# Design review: a minibinder for O-succinylbenzoic acid–CoA ligase

The starting design was a 66-residue minibinder that set two strands and a helix against O-succinylbenzoic acid–CoA ligase from Flavobacteriaceae. All structures and outcomes here are computed predictions, untested by experiment.

Target sequence: MTPEYNKVHNRFKFNGLHFSHEDLKEVAYSLIKEGEAYEKVTGNFLIDWLNNKDFLYVTTSGSTGQPKEIKLMKQAMVNSAIATGNFFGLEPGDKALHCLPSHFIAGKMMFVRALVLGLEIDFVEPSAQPIFDYDKTYDFCAMVPIQLKHTINYIENIKSIIVGGSKVTKPLLEKLKTVSLSFLKLTE

Starting binder: LYIFRNKNGKVPLVVIDEDFLKEVVEKTDPYDEEEVAQYLKENYGATDDEVQAVLIALFDYFYPYN

Co-folded model of the target and the binder:
Amino acid sequence: MTPEYNKVHNRFKFNGLHFSHEDLKEVAYSLIKEGEAYEKVTGNFLIDWLNNKDFLYVTTSGSTGQPKEIKLMKQAMVNSAIATGNFFGLEPGDKALHCLPSHFIAGKMMFVRALVLGLEIDFVEPSAQPIFDYDKTYDFCAMVPIQLKHTINYIENIKSIIVGGSKVTKPLLEKLKTVSLSFLKLTE
Amino acid sequence: LYIFRNKNGKVPLVVIDEDFLKEVVEKTDPYDEEEVAQYLKENYGATDDEVQAVLIALFDYFYPYN
Repeated sequence: MTPEYNKVHNRFKFNGLHFSHEDLKEVAYSLIKEGEAYEKVTGNFLIDWLNNKDFLYVTTSGSTGQPKEIKLMKQAMVNSAIATGNFFGLEPGDKALHCLPSHFIAGKMMFVRALVLGLEIDFVEPSAQPIFDYDKTYDFCAMVPIQLKHTINYIENIKSIIVGGSKVTKPLLEKLKTVSLSFLKLTE
Repeated sequence: LYIFRNKNGKVPLVVIDEDFLKEVVEKTDPYDEEEVAQYLKENYGATDDEVQAVLIALFDYFYPYN
């Protein structure tokens, strides 16, 4: 029986092209060999995802700023991807924008979601203000607060966004209230 | 945690502040989903959906900062 993390959904696309599990190995090598720095990181992630192990390692900053290496089970990443799809109502063929560094777990999870749920993922260079096609409709994107702040006037065609990873300033929260979204939060 | 919902119940935006995630990590075992769920329900009246949003965010954003 093929483990879930070894499956590539038949609706999956990366930058507009469908790749099988085997094709993705070649894509990963190409990213490592010929890609920009942020693409090499993605290529290395794909090699780790596509290998025969049921886990991968992630290095984090830790609460004291010291690097930590965490063993992360691929099935746990698949389970989280499914939970995200259920929460946001994502379906095969839906479009995702990936603008996070792929060495972050949040960035890796954009690819895992796409592979597991059958999303069409567009990968753009991570930055504080990512450049993407603002007129294209996306169904899902994950960001950090600085990215949301710098793109707040350009995300009208992104249907669902999750934002985390740093402090959310009061000015940003007030701006979000003015963008005509229904607002509901956990009680303070 | 801020979950923005349309009147149709769809969620265009989930925003999770670092201090809130640090609170959850400080008060629970963040790898124990049932403990996290119970903490959120008891202290914030969180719905099942709100618990799921926090669990997704813990997975995505907590590991890089732990």

The binder's second strand paired backbone to backbone with target I161 and V163, while its first ran alongside target S182 to K185. Its third helix lay across target S80, A83, T84 and F87, with binder D60 forming a salt bridge to target R113.

## Round 1: V14I+D19K+A57G

Binder V14 sat against target F87, F88 and I162, while D19 grazed target K167 and A57 grazed target I162. Predicted binding weakened sharply relative to the starting design.

Binder I14 kept valine's contacts and K19 had no steady partner, but D17 lost its hydrogen bond to target V168. A bulkier strand residue may have disturbed the fit, and glycine may have loosened the helix.

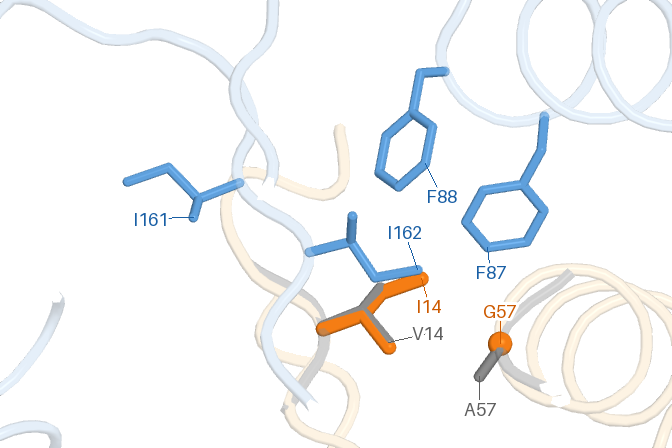
V14I and A57G, with old side chains in gray, new ones in orange, and target F87, F88, I161 and I162 in blue. In every panel, a dashed line is a polar contact in that particular model; the discussion ignores those that don't recur across predictions.

## Round 2: L1I+V14L+A46V+Y65H

Binder L1 and, faintly, A46 touched target L186. Binder V14 faced target F87 and F88, and Y65 brushed target loops. With the start as baseline, modelled affinity fell steeply.

No reliable binding pose emerged. Leucine may have crowded position 14, though the other changes could also be responsible.

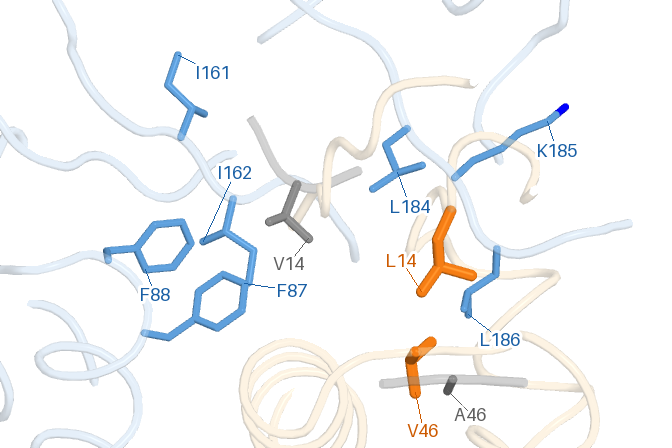
V14L and A46V, laid onto the earlier pose, near target F87, F88, I162 and L186.

## Round 3: P12L+L13A+F59N+Y61F

Binder P12 and L13 lay along target I161, and F59 covered a patch including target M77, S80 and M109. Binder Y61 rested on target A106 and V163 to G165, hydrogen bonding to the backbone of M143 and I162. The variant was predicted to perform better than the start, and all four changes were carried forward.

Binder L12 kept the strand pairing, A13 made little contact, and N59 hydrogen bonded to target S80. Binder F61 gave up tyrosine's hydrogen bonds but added packing against target I162, suggesting that the ring mattered more than the hydroxyl. No single change can take the credit.

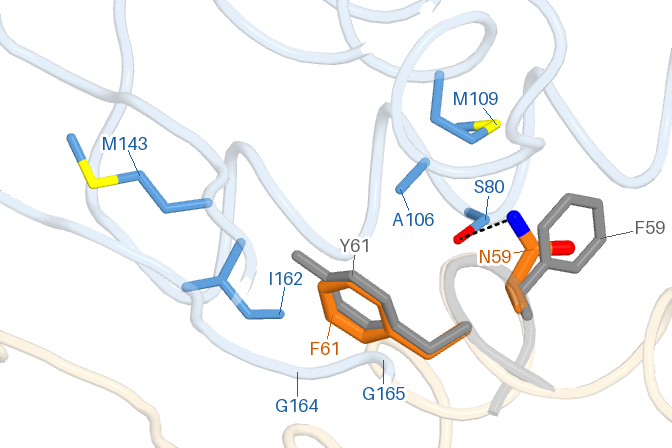
Y61F and F59N among target S80, A106, M109, M143 and I162.

## Round 4: K10A+E18M+D60E+F61W

Binder K10 skimmed target K159, E18 lay against target S166 and K167, D60 paired with target R113, and F61 sat beside target A106. In the prediction, these changes appeared to compromise binding severely.

Binder E60 kept the salt bridge but lost its backbone bond to target A106, and M18 lost its own to target S166. Binder W61 traded target I162 and V163 for V144. The larger residues at 60 and 61 may have displaced the helix end.

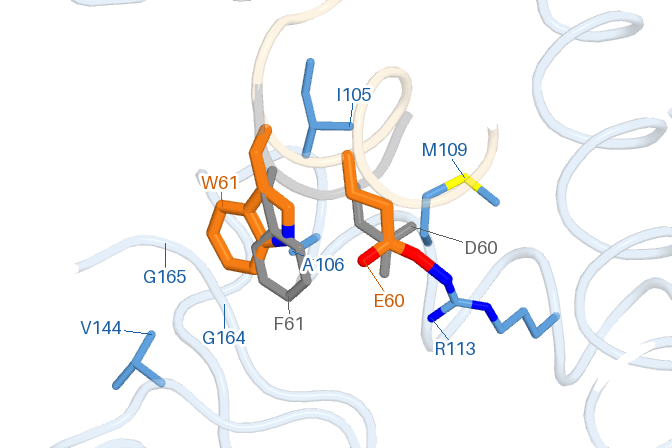
F61W and D60E beside target A106, M109, R113 and V144.

## Round 5: D17E+E50H+A57K+Y65F

Binder D17 hydrogen bonded to the backbone of target V168, and E50 rested on target L186. Binder A57 and Y65 grazed target I162 and F104, respectively. The computed result was a large decrease in binding.

The variant could not be placed with confidence. Glutamate may have been too long for the bond at 17, or lysine unsuited to the nonpolar surface near 57.

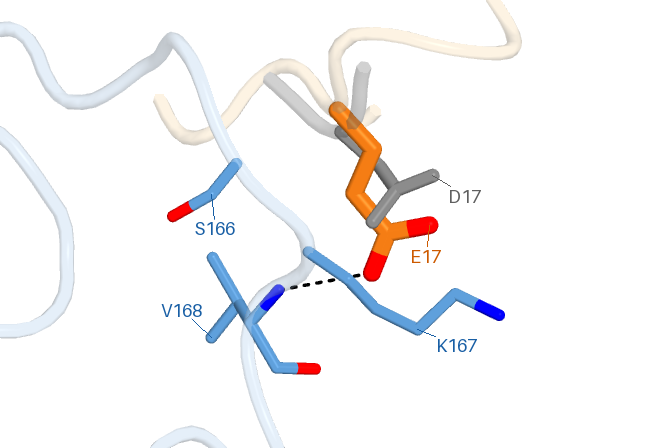
D17E beside target S166, K167 and V168.

## Round 6: L1Q+E50N+I56E+Y65F

Binder L1 and E50 touched target L186, I56 lay on target A83, T84 and F87, and Y65 brushed target F104. Versus the best design so far, this variant was predicted to be much the weaker binder.

Its pose was also uncertain. A plausible cause is the cost of burying glutamate's charge on the largely nonpolar patch under position 56.

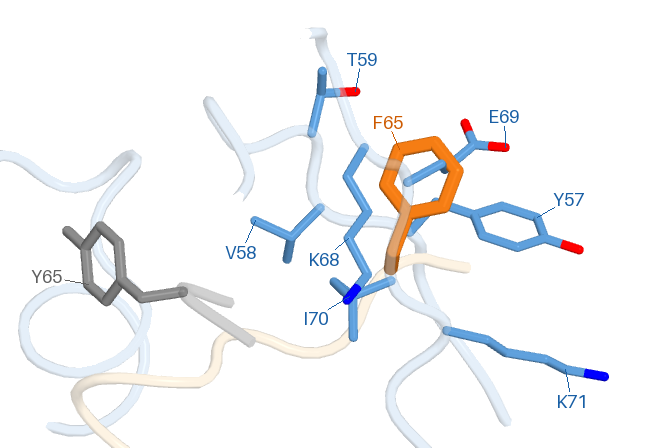
Y65F, laid onto the earlier pose, near target Y57 to T59 and K68 to K71.

## Round 7: D49F+E50F+P64A+Y65M

Binder E50 leaned on target L186, while D49, P64 and Y65 made glancing contact with target F87, I70 and F104, respectively. Predicted binding weakened relative to the best design so far.

Binder F49 settled on target F87, F50 on target L184 to L186, and M65 on target G165. These added contacts do not explain the loss.

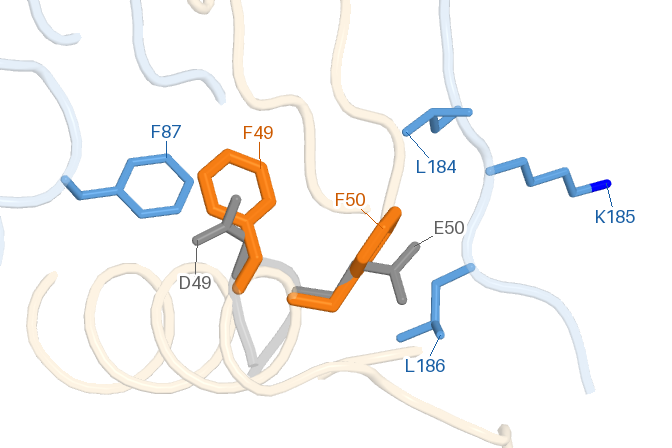
E50F and D49F with target F87, L184, K185 and L186.

## Round 8: Y2H+A46Y+D49M

Binder Y2 lay against target L173, F183 and K185, while A46 just reached target L186 and D49 just reached target F87. The changes raised modelled affinity above that of the round 3 design, and all three were kept.

Binder H2 retained only target L173, Y46 had no steady partner, and M49 packed against target F87. Binder V15 gained target L173, while L1 and I3 lost backbone bonds to the target. Better nonpolar packing may have helped, but no change was tested alone.

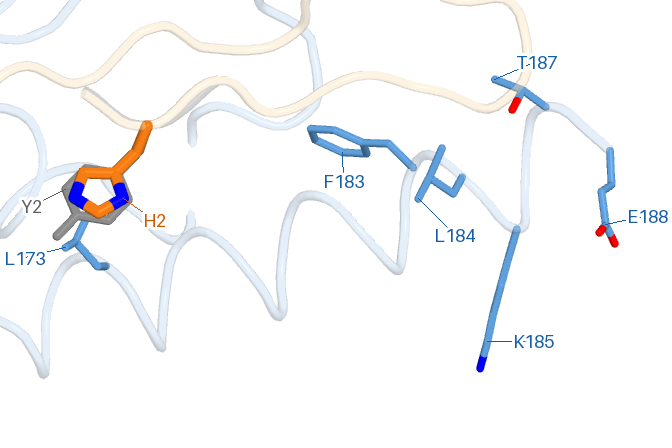
Y2H near target L173, F183, L184 and K185.

## Round 9: I3A+N6D+D17G

Binder I3 and N6 lightly touched target F87 and L184, respectively, and D17 held the backbone of target V168. The variant was predicted to perform far worse than the best design so far.

The pose shifted. Binder G17 lost the hydrogen bond, V14 left target I162, and Y63 left target I70. Aspartate may have pinned the end of the paired strand, which glycine has no side chain to do.

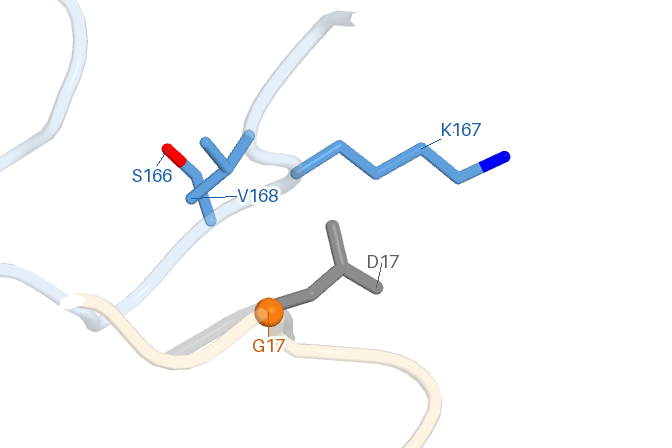
D17G beside target S166, K167 and V168.

## Round 10: K7E+M49D+Y65L

Binder K7 touched target E188, M49 touched target F87, and Y65 now rested on target K68. The changes appeared neutral for predicted binding and were not kept.

Binder E7 and D49 made only faint contacts, while L65 moved to target M77. Restoring aspartate at 49 cast doubt on methionine as the source of round 8's gain, although the leucine could have offset a loss.

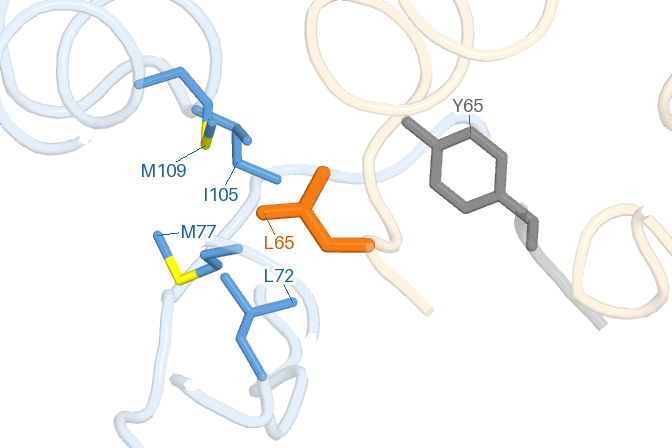
Y65L, with the old binder laid onto the new pose, near target L72, M77, I105 and M109.

## Round 11: M49Y+F61K+Y63V

Binder M49 lay on target F87, F61 fitted against target A106 and I162 to G165, and Y63 covered target I70, L72 and I105. Computed binding showed a large decrease.

Binder Y49 stayed on target F87, but K61 only grazed target I105 and V63 had no steady contact. Removing both rings from their nonpolar sites probably drove the loss.

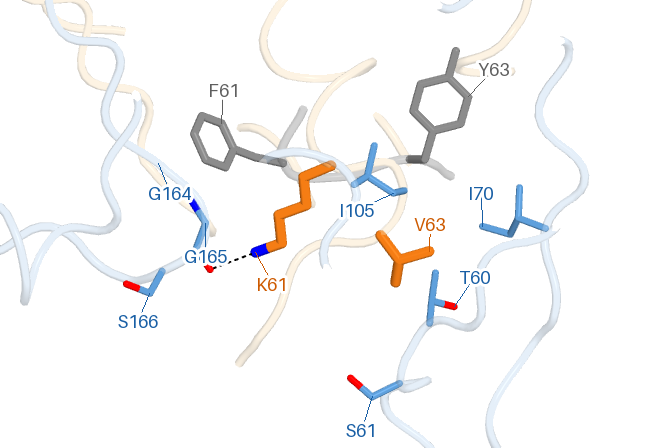
F61K and Y63V near target I70, I105, G164 and G165.

## Round 12: R5E+Y31L+I56V

Binder R5 brushed target L184, Y31 brushed target I70, and I56 sat on target A83, T84 and F87. Versus the best design so far, this was predicted to be the weaker binder.

Binder E5 gained a backbone bond to target L184, but V56 no longer reached target A83 and D60 came away from target M109. Valine may have underfilled the space beneath the helix.

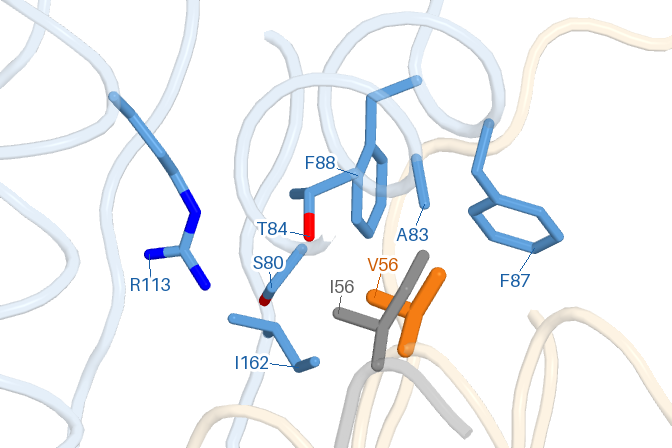
I56V against target A83, T84 and F87.

## Round 13: H2V+D17K+A57W+Y65K

Binder H2 touched target L173, D17 bonded to target V168, A57 grazed target I162, and Y65 lay on target K68. Predicted binding weakened greatly.

Neither new lysine found a steady partner. Binder W57 pressed against target I162 and G164 and hydrogen bonded to target V163, while I16 lost its backbone bond to that residue. Tryptophan may have intruded on the strand pairing, compounding the loss of aspartate at 17.

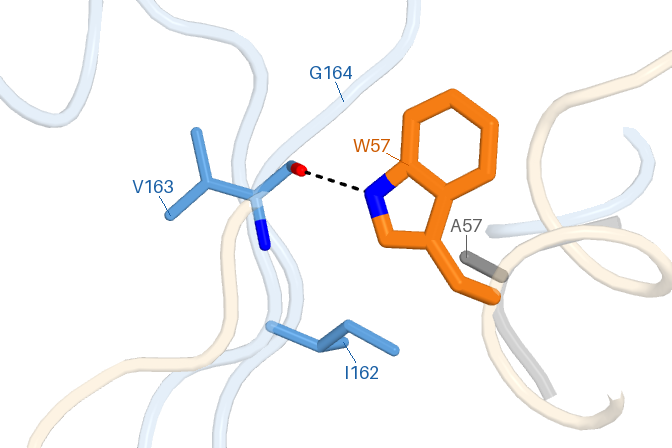
A57W against target I162, V163 and G164.

## Round 14: F4I+V15A+I16V+N66S

Binder F4 lay on target L176 and K177, and V15 on target V163, V168 and L173. Binder I16 paired with target V163, and N66 skimmed target K68. Modelled affinity stayed near baseline, so the round 8 design remained in place.

Binder I4 added target L181, V16 kept the backbone bond, and A15 made only light contact. New packing by binder L12 and A13 may have compensated for the smaller side chain at 15.

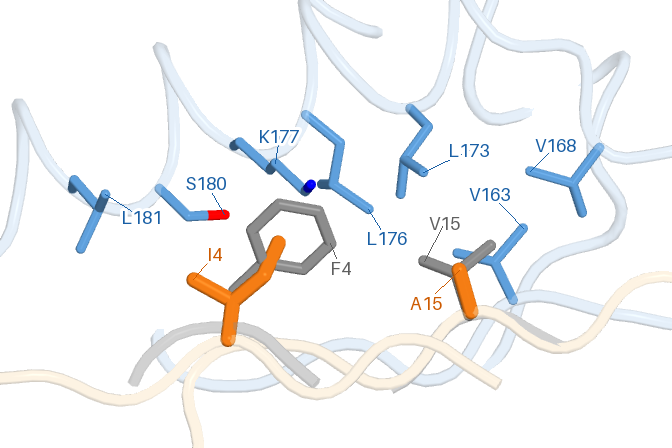
F4I and V15A near target V163, V168, L173, L176 and L181.

## Round 15: K7F+V14A+Q52I

Binder K7 touched target E188, V14 nestled among target F87, F88 and I162, and Q52 leaned on target F87. The variant was expected to perform far worse than the best design so far.

Binder F7 made little contact and I52 stayed on target F87. Binder A14 kept its backbone bonds but lost target F87 and I162. Together with the isoleucine and leucine variants, this suggested a site closely fitted to valine.

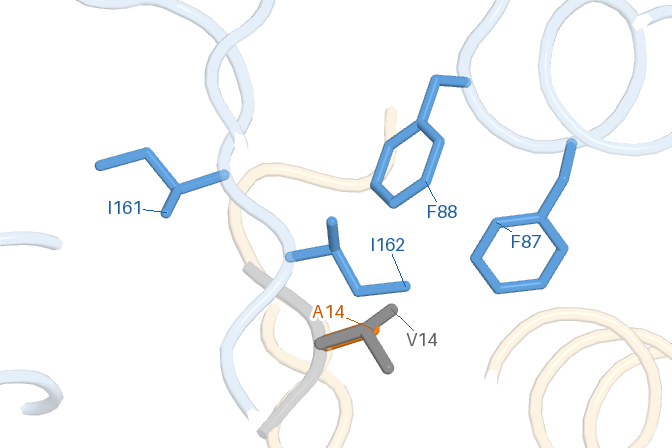
V14A among target F87, F88, I161 and I162.

## Round 16: F4W+A13G+D17R+A57G

Binder F4 rested on target L176 and K177, D17 held target V168, and A13 and A57 grazed the target strand at I161 and I162. The changes appeared to compromise predicted binding heavily.

The binder shifted, with W4 moving to target F183 and L184, R17 finding no partner, and E18 losing its backbone bond to target S166. The glycines may have loosened the fold, and arginine may have been unwelcome beside target K167.

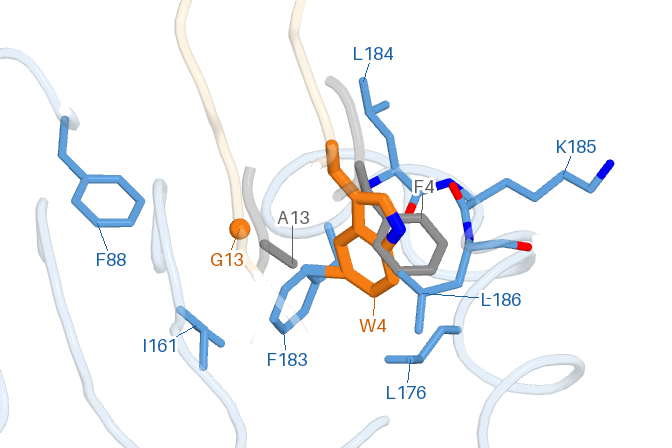
F4W and A13G near target I161, L176, F183 and L184.

## Round 17: D17Y+M49L+I56F+F61L

Binder D17 bonded to target V168, M49 and I56 shared target F87, and F61 lay against target A106 and I162 to G165. The predicted effect on binding was a steep decrease.

No dependable pose was available to explain it. Reshaping positions 17, 56 and 61 together may have removed several anchors at once.

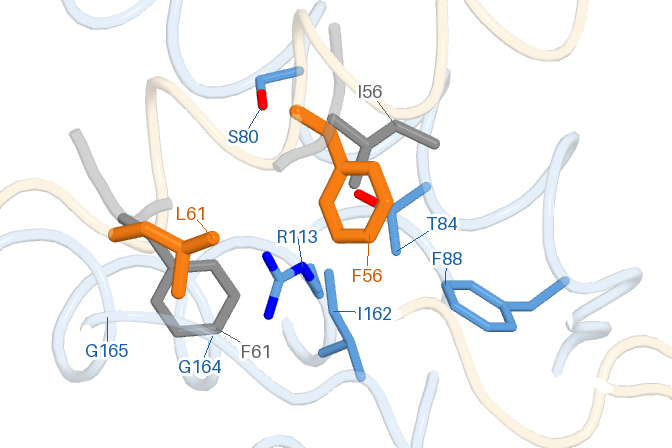
I56F and F61L near target T84, F88, I162, G164 and G165.

## Round 18: R5T+I56L+F61N

Binder R5 skimmed target L184, I56 covered target A83, T84 and F87, and F61 occupied the site beside target A106. Against the best design so far, the variant was computed to be a far weaker binder.

Binder L56 kept isoleucine's partners, but N61 moved to target I105, and Y63 lost target L72 and I105. The missing ring at 61 seemed the likeliest cause.

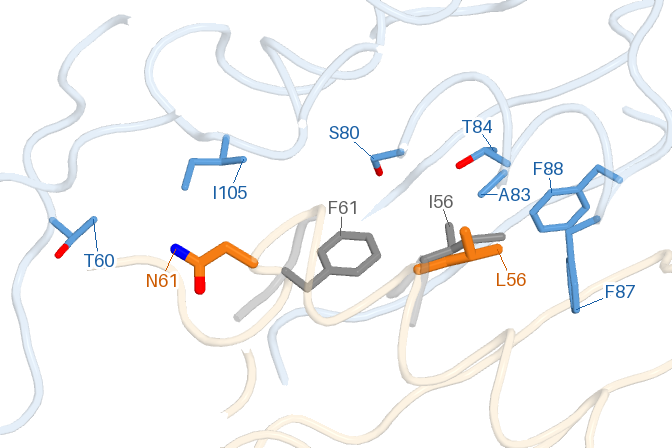
I56L and F61N near target A83, T84, F87 and I105.

## The resulting design: Y2H+P12L+L13A+A46Y+D49M+F59N+Y61F

The best design overall came from round 8 and included the round 3 changes. It was predicted to bind far better than the start, with a confidently modelled interface.

Final binder: LHIFRNKNGKVLAVVIDEDFLKEVVEKTDPYDEEEVAQYLKENYGYTDMEVQAVLIALNDFFYPYN

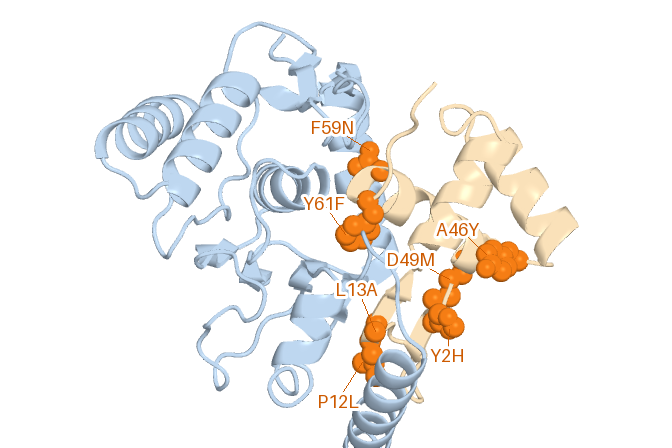
The whole final complex, with the target in pale blue, the binder in pale orange, and side chains that differ from the start as orange spheres.

## What this target wants from a binder

The predictions favored a binder strand paired with target I161 and V163 through positions 12, 14 and 16. Because changes always came in groups, each side-chain preference is an inference. Valine suited binder position 14, against target F87, F88 and I162, and aspartate suited position 17, bonded to the backbone of target V168. Every variant that replaced either was predicted to be far worse.

Along the binder's third helix, the predictions favored isoleucine at 56 over target A83, T84 and F87, a small alanine at 57, aspartate at 60 facing target R113, and phenylalanine at 61 against target A106 and I162 to G165. Binder N59 offered a polar partner for target S80, and Y63 covered target I70, L72 and I105. Binder positions 4, 7, 15, 16, 49, 65 and 66 tolerated at least some substitution.

The predictions argued against resizing binder positions 14 and 17, placing glycine or bulk at 57, putting charge at 56, and using tryptophan or a nonaromatic residue at 61. Extra nonpolar contact at the edge of the interface was no guarantee of better predicted binding.